Side-chain swaps in an antibody Fv against a Sphingobacteriaceae transcriptional regulator

This site poses a mixed chemical problem. A loop presents backbone groups and neighbouring acidic and basic side chains, while the flanking helices expose tyrosine rings. A binder must bury aromatic surface while finding partners for the polar groups it shields from water. The target is a transcriptional regulator from Sphingobacteriaceae, possibly one domain of it. Every structure and outcome here is computed, and none rests on a binding measurement.

Target sequence: MQPAVKKSPLLFVTWQHLHILTQQCETTCRLELSRYCSKYGVERLHIYQLCEEYHLTREQLYFHLNM

Starting Fv: VH: EVQLQQSGADLVKPGASVKLSCTASGFTITDVLMHWVKQRPEQGLEWIGRINPAKGRTKYDPKFQGKATITTDTSSNTAYLQLSSLTSEDTAVYYCASSDEYEDAGMDYWGQGTSVTVSS VL: DIQMTQSPASLSASVGETVTITCRASGNIAIFLAWYQQKQGKSPQLLVYSADNLADGVPSRFSGSGSGTQYSLKINSLQPEDFGSYYCQHGFKIPWTFGGGTKLEIK

Here is the predicted structure of the unmutated complex.
């Protein structure tokens, strides 16, 4: 799939997205997000990078986020 | 008039260090990520690393850890690349480049390059 | 590390021809792929970002495509100013890596 280069509505992952997906507290979600950002070497984690981590398609991830 | 102006060519002795500079005009380096790229004669491009000048956060290709140090001086709008313990393998042209922190797919402005020659 | 395999390494073509350069990534890079042009003695210049978006000022005869691990740069109706070297580069995960380059020469 080739997404449009004009930014889609959800491009970057927040700790709240991780809270929805994992049910972990805010502190744990922020630490996990920081760990992913460090792993990919990015300042903000892109949704496609999270898809890679979870082995999910974008559509599957949106389903779990109720989007 | 966005420009990245790099320092001039350097001829250095093995074992020495060199510090290259890259001064931005037309934008503020704290709004972007600053990258350094190596190109050896008749070879391709190698990404060395980058810095987020607003946060001081650096990331390096592991091959350049210990060899390269990227810093900035935000008051002079300048990024630096220091190369230590120089060998003939460090003879190359070094480019600085900038990227948008929101766009992960490319370096949109490049300096003119700085030639470093390590004498044998 | 994700490696970029670029082909061909060199290519001869005439003005007016259409050429295609390819890059294969050793792992998924989603659409985090850029193409650069480097003319002899000059610094690289961004042509395409995010696989298929033209950078500002790039002529429409250039187009990028691909996703996942397979990407292409197509140049329609080659012009004299298009000869030089072309590089792909991924930005999906550190370290960022470049393809080995393609030298496009006048036939």
């Amino acid at each position: 799939m080739q997404p449009a280069v004009k930014k889609s509505p959800l491009l970057f992952v927040t700790w709240q997205h991780l809270h929805i997906l994992t049910q972990q507290c805010e502190t744990t979600c922020r630490l996990e997000l920081s760990r992913y950002c460090s792993k990919y070497g990015v300042e903000r984690l892109h949704i496609y990078q999270l898809c890679e981590e979870y082995h999910l398609t974008r559509e599957q991830l949106y389903f779990h986020l109720n989007m | 008039e966005v420009q990245l102006q790099q320092s001039g060519a350097d001829l250095v002795k093995p074992g020495a260090s060199v510090k290259l500079s890259c001064t931005a005009s037309g934008f503020t380096i704290t709004d972007v990520l600053m990258h350094w790229v190596k190109q050896r004669p008749e070879q391709g491009l190698e990404w060395i690393g980058r810095i987020n000048p607003a946060k001081g956060r650096t990331k390096y290709d592991p091959k350049f850890q210990g060899k390269a140090t990227i810093t900035t001086d935000t008051s002079s709008n300048t990024a630096y690349l220091q190369l230590s313990s120089l060998t003939s393998e460090d003879t190359a042209v070094y480019y600085c480049a900038s990227s948008d922190e929101y766009e992960d797919a490319g370096m949109d402005y490049w300096g003119q390059g700085t030639s470093v020659t390590v004498s044998s | 590390d994700i490696q970029m395999t670029q082909s061909p390494a060199s290519l001869s073509a005439s003005v007016g021809e259409t050429v295609t350069i390819t890059c294969r990534a050793s792992g998924n890079i989603a659409i985090f792929l850029a193409w650069y042009q480097q003319k002899q003695g000059k610094s690289p210049q961004l042509l395409v970002y995010s696989a298929d978006n033209l950078a500002d000022g790039v002529p429409s005869r250039f187009s990028g495509s691909g996703s996942g691990t397979q990407y292409s740069l197509k140049i329609n109706s080659l012009q004299p100013e298009d000869f030089g070297s072309y590089y792909c580069q991924h930005g999906f995960k550190i370290p960022w890596t470049f393809g080995g380059g393609t030298k496009l020469e006048i036939k």

Numbering is sequential along each chain and follows no antibody scheme. Binder residues are marked heavy-chain or light-chain, and all others belong to the target. Each variant is compared with its parent, the best design up to that point.

Variant 1. Light-chain I31W enlarges a CDR-L1 isoleucine that rests against Tyr48. This variant is predicted to bind less tightly than the parent. The tryptophan still meets only Tyr48, the binder repositions, and light-chain Ile94 loses its packing with Tyr40. In this setting, the extra bulk seems to disturb the fit without finding new partners.

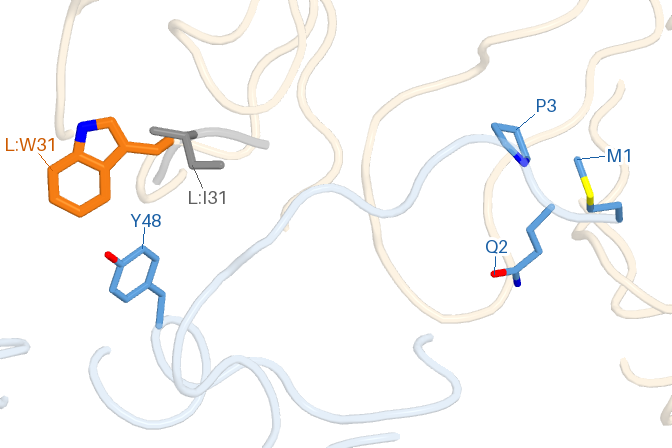
Light-chain I31W with Tyr48 and target residues Met1 to Pro3, showing the old side chain in gray, the new one in orange and the target in blue. In every panel, a dashed line is a polar contact in that particular model; the description keeps to bonds found in a majority of the models.

Variant 2. Heavy-chain R57E replaces a CDR-H2 arginine salt-bridged to Glu43, while heavy-chain L33V and light-chain N53Q alter residues with no lasting target contact. Carrying these swaps, the binder is expected to bind worse than the parent. The binder shifts, and the new glutamate sits near Glu43. Trading attraction for repulsion is the likeliest cause, though it is not tested alone.

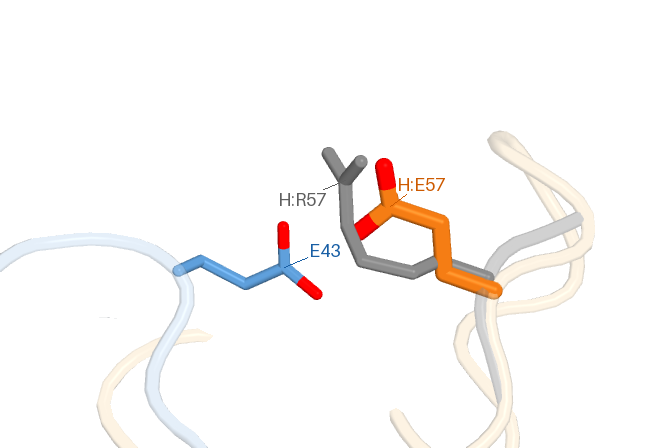
Heavy-chain R57E beside target Glu43.

Variant 3. Heavy-chain R50L removes a salt bridge to Glu43 and a hydrogen bond to the Gly41 backbone. Heavy-chain K59M replaces a lysine that bonds to Ser38 and lies against Gly41. The modelled interaction is weakened. The leucine makes no consistent contact, and the methionine keeps only Gly41. Heavy-chain Arg57 gains a bond to the Val42 backbone, but this apparently cannot offset the lost polar pairings.

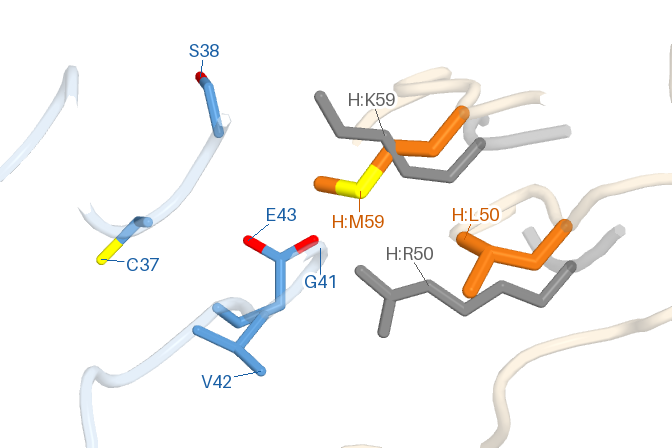
Heavy-chain R50L and K59M near target Ser38, Gly41 and Glu43.

Variant 4. Heavy-chain Y102E replaces a CDR-H3 ring lying against Arg44, heavy-chain E103D shortens a residue without a regular partner, and light-chain F32L replaces a ring touching His46 and Tyr48. These swaps severely compromise predicted affinity. No reliable binding arrangement emerges, so new contacts cannot be read. Losing aromatic surface on both chains may be responsible.

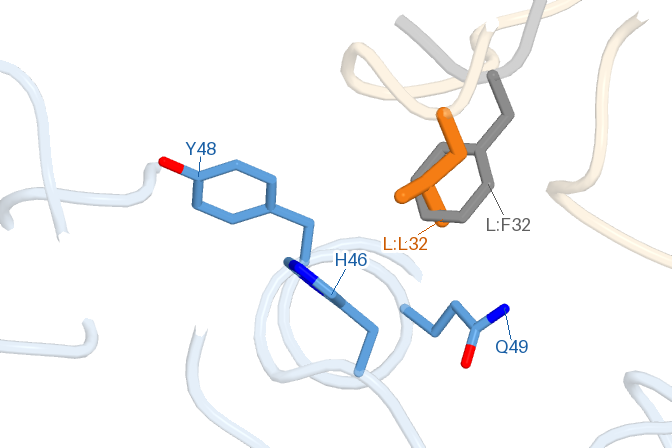
Light-chain F32L with target His46, Tyr48 and Gln49.

Variant 5. Heavy-chain R57Y removes a salt bridge to Glu43, and light-chain F32N removes the ring against His46 and Tyr48. Light-chain K93G deletes a side chain touching Tyr40 and the like-charged Lys39. This variant is predicted to bind far less tightly than the parent. Its placement is uncertain. Any relief of lysine repulsion is probably outweighed by lost charge pairing and packing.

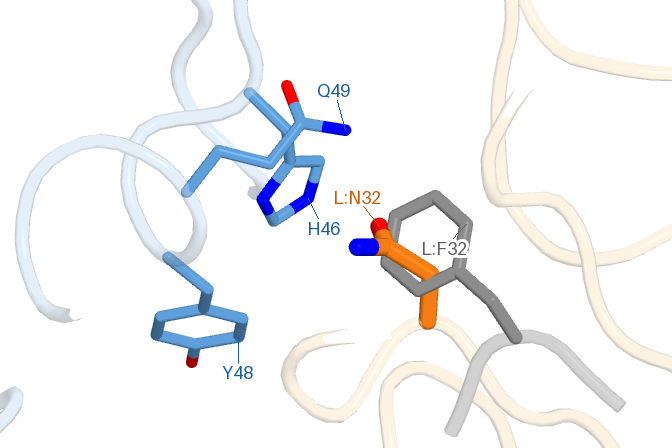
Light-chain F32N with target His46, Tyr48 and Gln49.

Variant 6. Light-chain I31W and F32M together change the residues against Tyr48 and, for the phenylalanine, His46. With both, the binder is expected to bind worse than the parent. The tryptophan now also reaches Cys51, Thr57 and Arg58, perhaps because the flexible methionine makes room. The methionine keeps its predecessor's partners and adds Gln49, and light-chain Asp52 pairs with Arg58. However, the repositioning takes light-chain Phe92 off Tyr48 and loosens light-chain Ile94 from Tyr40, which may outweigh the gains.

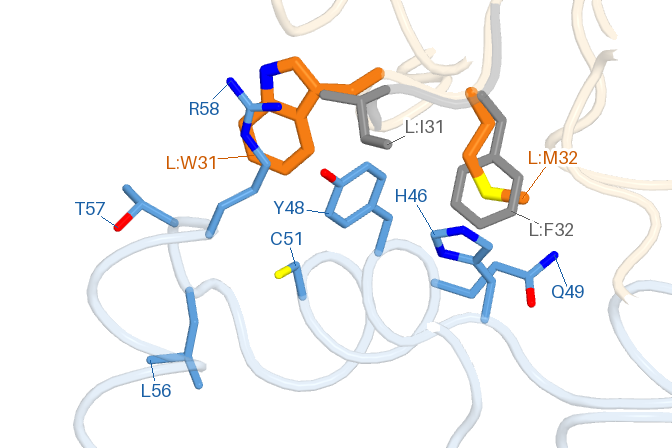
Light-chain I31W and F32M near target His46, Tyr48, Cys51 and Arg58, with the old binder laid onto the new pose.

Variant 7. Light-chain F32Y adds a hydroxyl to the ring against His46 and Tyr48, and light-chain Y49R changes a framework residue with no persistent target contact. The computed interaction is greatly weakened. The binder cannot be placed with confidence. A crowded hydroxyl or a disturbed framework could each account for this.

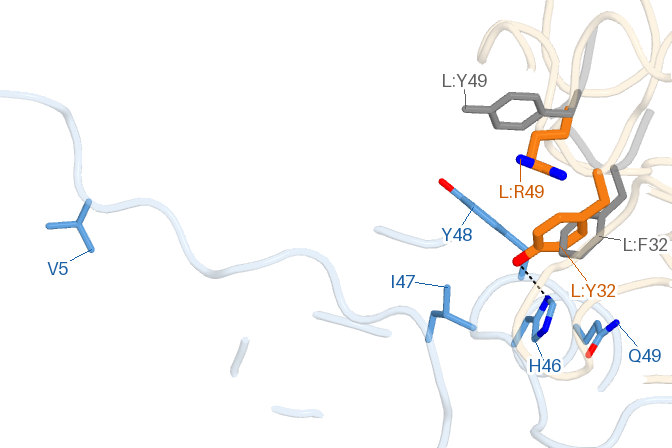
Light-chain F32Y and Y49R near target His46, Tyr48 and Gln49.

Variant 8. Heavy-chain D104E lengthens a CDR-H3 aspartate that only grazes His46. It accompanies light-chain I31W and F32M, at the positions facing Tyr48. The combination boosts predicted affinity and becomes the parent. The light-chain pair makes the same contacts as in variant 6, while the glutamate lies against Val42 and hydrogen-bonds to the Glu43 backbone. Heavy-chain Glu101 also gains a salt bridge to Arg44, and heavy-chain Glu103 a bond to His46. Only D104E separates this design from variant 6, so it makes the difference in this background, probably because the extra methylene brings the carboxylate within reach of the backbone.

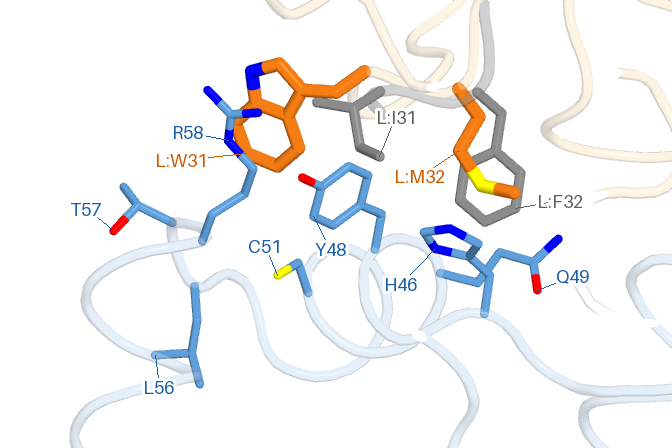
Light-chain I31W and F32M near target His46, Tyr48, Cys51 and Arg58, with the old binder superposed on the new pose.

Variant 9. Light-chain W31L shrinks the residue spanning Tyr48, Cys51, Thr57 and Arg58. Light-chain F92N replaces a CDR-L3 ring against Tyr40, Gln49 and Glu52, and light-chain I94S trims a residue that touches Gly41 and pairs backbones with Tyr40. This variant is predicted to bind much less tightly than the parent. No dependable complex results, plausibly because so much nonpolar surface disappears at once.

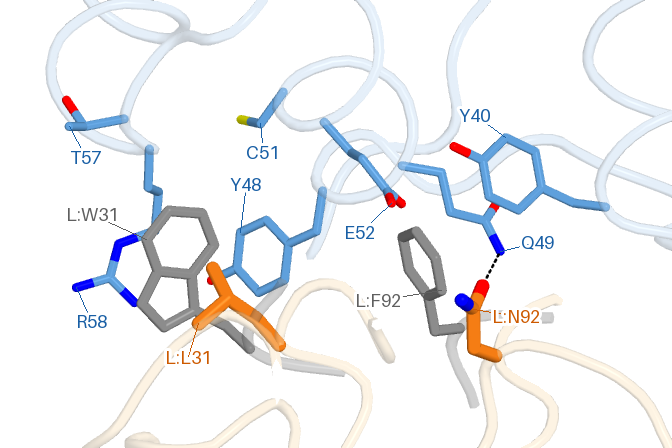
Light-chain W31L and F92N with target Tyr40, Tyr48, Glu52 and Arg58.

Variant 10. Heavy-chain G106N adds a side chain where glycine just brushes Lys6. Carrying it, the binder is expected to bind better, and it becomes the parent. The asparagine has no stable target partner. Elsewhere, heavy-chain Phe27, Leu33 and Asp100 gain contact with Val5, Glu43 and Lys6 respectively, while heavy-chain Glu103 loses its His46 bond. The benefit is probably indirect, perhaps through the shape of CDR-H3.

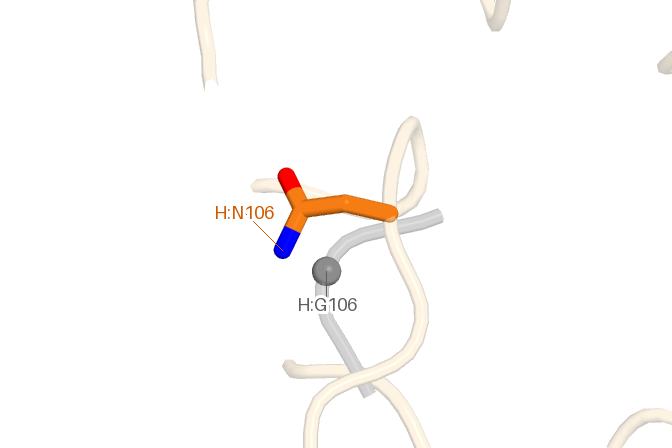
Heavy-chain G106N, with no target residue close enough to be drawn.

Variant 11. Heavy-chain D100S changes a residue against Lys6 and Lys7. Light-chain F92Y alters the ring against Tyr40, Gln49 and Glu52, and light-chain I94P replaces the backbone partner of Tyr40. The modelled interaction is roughly preserved, and the parent stays. The serine disengages, the tyrosine keeps most of the ring's contacts, and proline, lacking an amide hydrogen, drops the backbone bond. Heavy-chain Arg50 also loses its Gly41 bond. New contacts from heavy-chain Tyr102 to Leu11 and His46 may compensate.

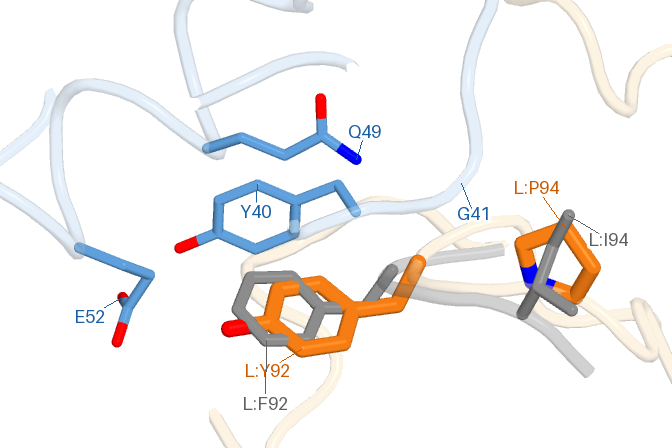
Light-chain F92Y and I94P with target Tyr40, Gly41, Gln49 and Glu52.

Variant 12. Heavy-chain R50W replaces the arginine bonded to Gly41 and Glu43, and heavy-chain E103H changes a residue skimming Leu11 and His46. The pair leaves predicted affinity about level and is not retained. The tryptophan still hydrogen-bonds to the Gly41 backbone and lies against Val42 and Glu43, while the histidine meets His46. This packing, with a new salt bridge from heavy-chain Glu104 to Arg44, may balance the lost one.

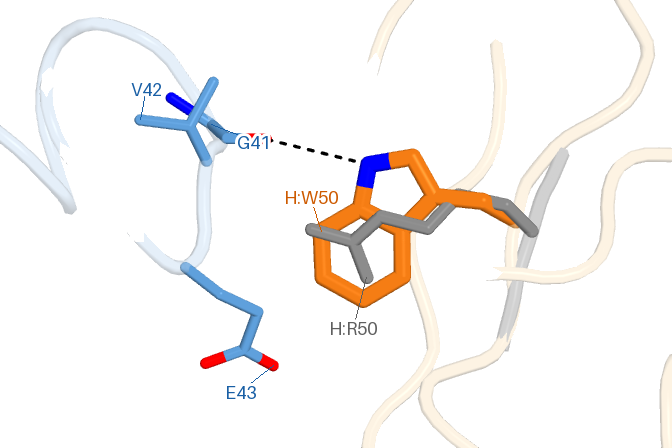
Heavy-chain R50W with target Gly41, Val42 and Glu43.

Variant 13. Heavy-chain E104D shortens the residue now bonded to the Glu43 and Arg44 backbone. Light-chain W31I reverts the tryptophan spanning Tyr48 to Arg58, and light-chain I94T changes the residue at Tyr40 and Gly41. This variant is predicted to bind far less tightly than the parent. The aspartate loses the backbone bonds, and the isoleucine reaches only Tyr48. Since the threonine keeps its predecessor's contacts, the reversions are the likelier cause.

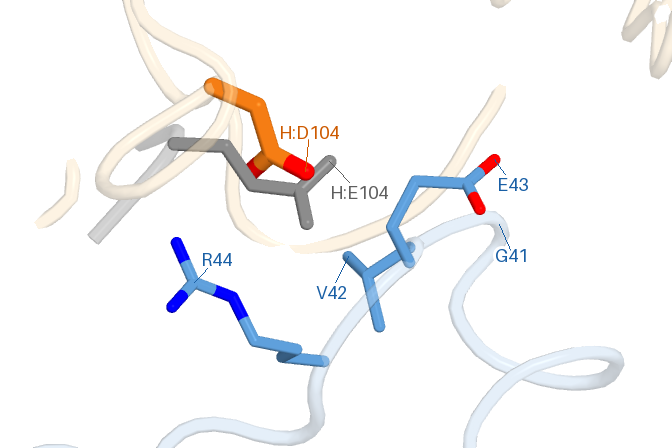
Heavy-chain E104D with target Val42, Glu43 and Arg44.

Variant 14. Heavy-chain R50K exchanges the basic residue bonded to Gly41 and Glu43, and heavy-chain A105S alters one with no sustained target contact. With these swaps, the binder is expected to bind better, and it becomes the parent. The lysine keeps the Gly41 backbone bond but not the salt bridge, and the serine finds no partner. The contacts do not explain the gain, and neither swap can be credited alone.

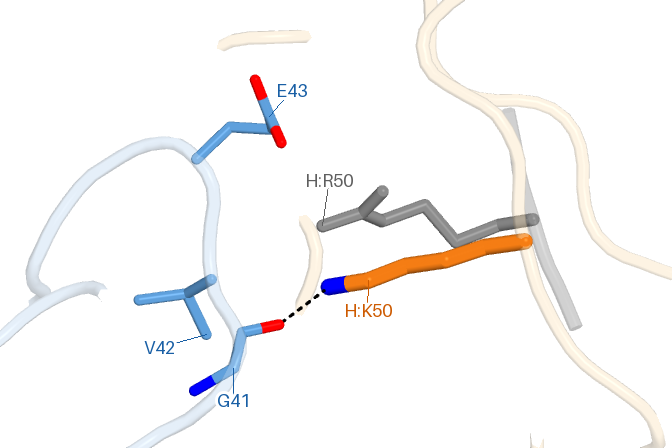
Heavy-chain R50K with target Gly41, Val42 and Glu43.

Variant 15. Heavy-chain K50V removes the donor to Gly41. Light-chain G91Q enlarges a glycine marginally touching Gln49, and light-chain K93E reverses a charge against Tyr40. The computed interaction is greatly weakened. The valine and glutamine do not engage the target, though the new glutamate still meets Tyr40. Heavy-chain Glu104 and light-chain Trp96 both lose their packing with Val42, suggesting a looser hold on the loop.

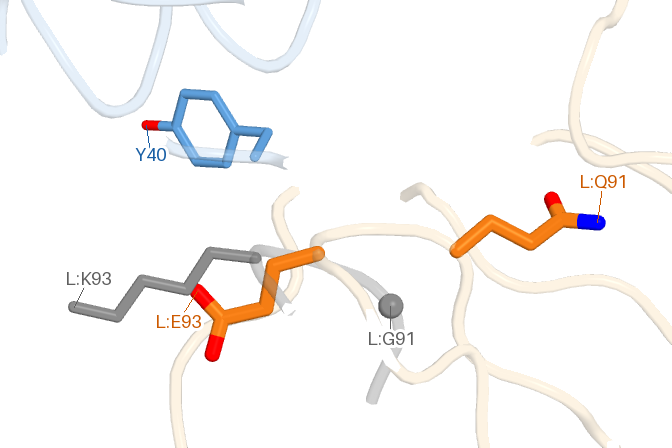
Light-chain G91Q and K93E near target Tyr40.

Variant 16. Heavy-chain E104W replaces the glutamate that touches Val42 and bonds to the Glu43 and Arg44 backbone. The swap sharply compromises predicted affinity. The tryptophan contacts Val42, His46 and Gln49 and keeps a bond to Arg44, but loses the one to Glu43. The binder moves, and heavy-chain Leu33 and Arg57 lose their packing with Glu43. The ring is probably too bulky, and it cannot accept hydrogen bonds as a carboxylate does.

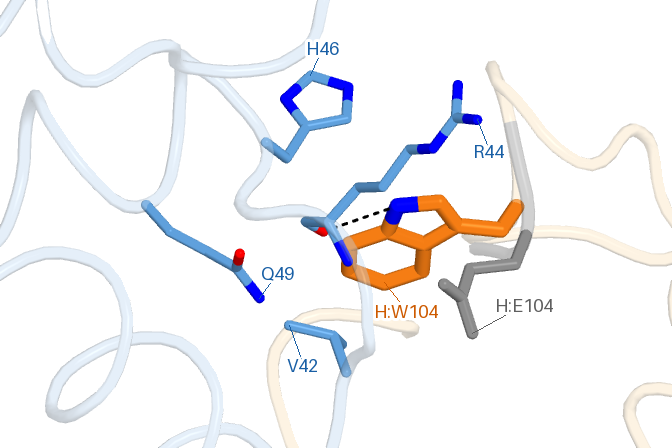
Heavy-chain E104W with target Val42, Arg44, His46 and Gln49, the old binder laid onto the new pose.

Variant 17. Light-chain K93Y replaces the lysine lying along Tyr40. This variant is predicted to bind less tightly than the parent. The tyrosine also touches Tyr40 but adds no partner, and light-chain Trp96 loses Val42. The ring may nudge CDR-L3 out of place.

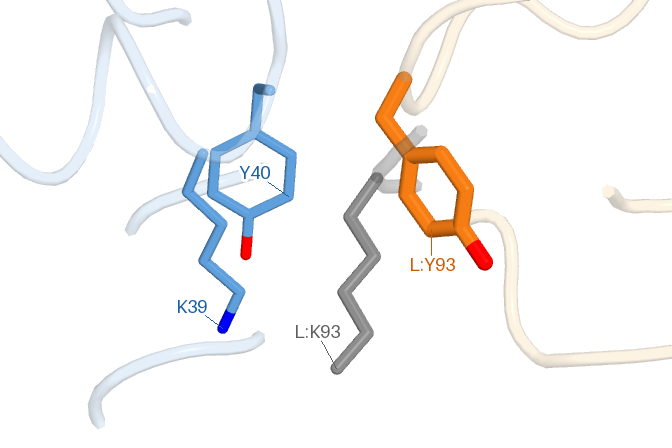
Light-chain K93Y with target Lys39 and Tyr40.

The best design overall is variant 14, predicted to bind far better than the starting Fv. It carries heavy-chain R50K, D104E, A105S and G106N with light-chain I31W and F32M, and its interface is modelled with confidence.

Final Fv: VH: EVQLQQSGADLVKPGASVKLSCTASGFTITDVLMHWVKQRPEQGLEWIGKINPAKGRTKYDPKFQGKATITTDTSSNTAYLQLSSLTSEDTAVYYCASSDEYEESNMDYWGQGTSVTVSS VL: DIQMTQSPASLSASVGETVTITCRASGNIAWMLAWYQQKQGKSPQLLVYSADNLADGVPSRFSGSGSGTQYSLKINSLQPEDFGSYYCQHGFKIPWTFGGGTKLEIK

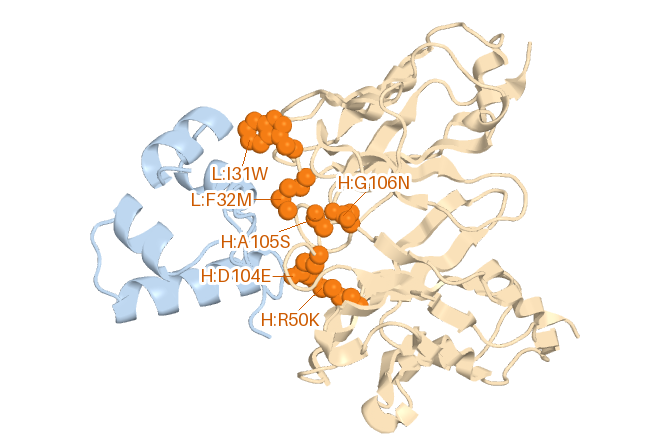
The whole final complex, with the target in pale blue, the binder in pale orange and side chains that differ from the start as orange spheres.

At the Gly41 to Arg44 loop, the predictions favor well-placed polar partners. Heavy-chain position 104 is best served by glutamate, which reaches the backbone where aspartate falls short and tryptophan appears to crowd. Heavy-chain position 50 suits a donor to Gly41, with lysine in the best design, whereas leucine and valine appear only in variants predicted to be weaker. Heavy-chain Asn52 and Arg57 engage Glu43, and heavy-chain Glu101 and Tyr102 engage Arg44. Heavy-chain Asn106 seems to help indirectly.

Along the helices, the predictions favor broad nonpolar contact. Light-chain Trp31 and Met32 cover the Tyr48 region, though the pair succeeds only alongside heavy-chain Glu104. An aromatic ring at light-chain position 92 spans Tyr40 and Glu52, and lysine is preferred to tyrosine at light-chain position 93. The changes to avoid are an acid at heavy-chain position 57 facing Glu43, the removal of several aromatic side chains together, and added bulk that costs neighbouring residues their contacts.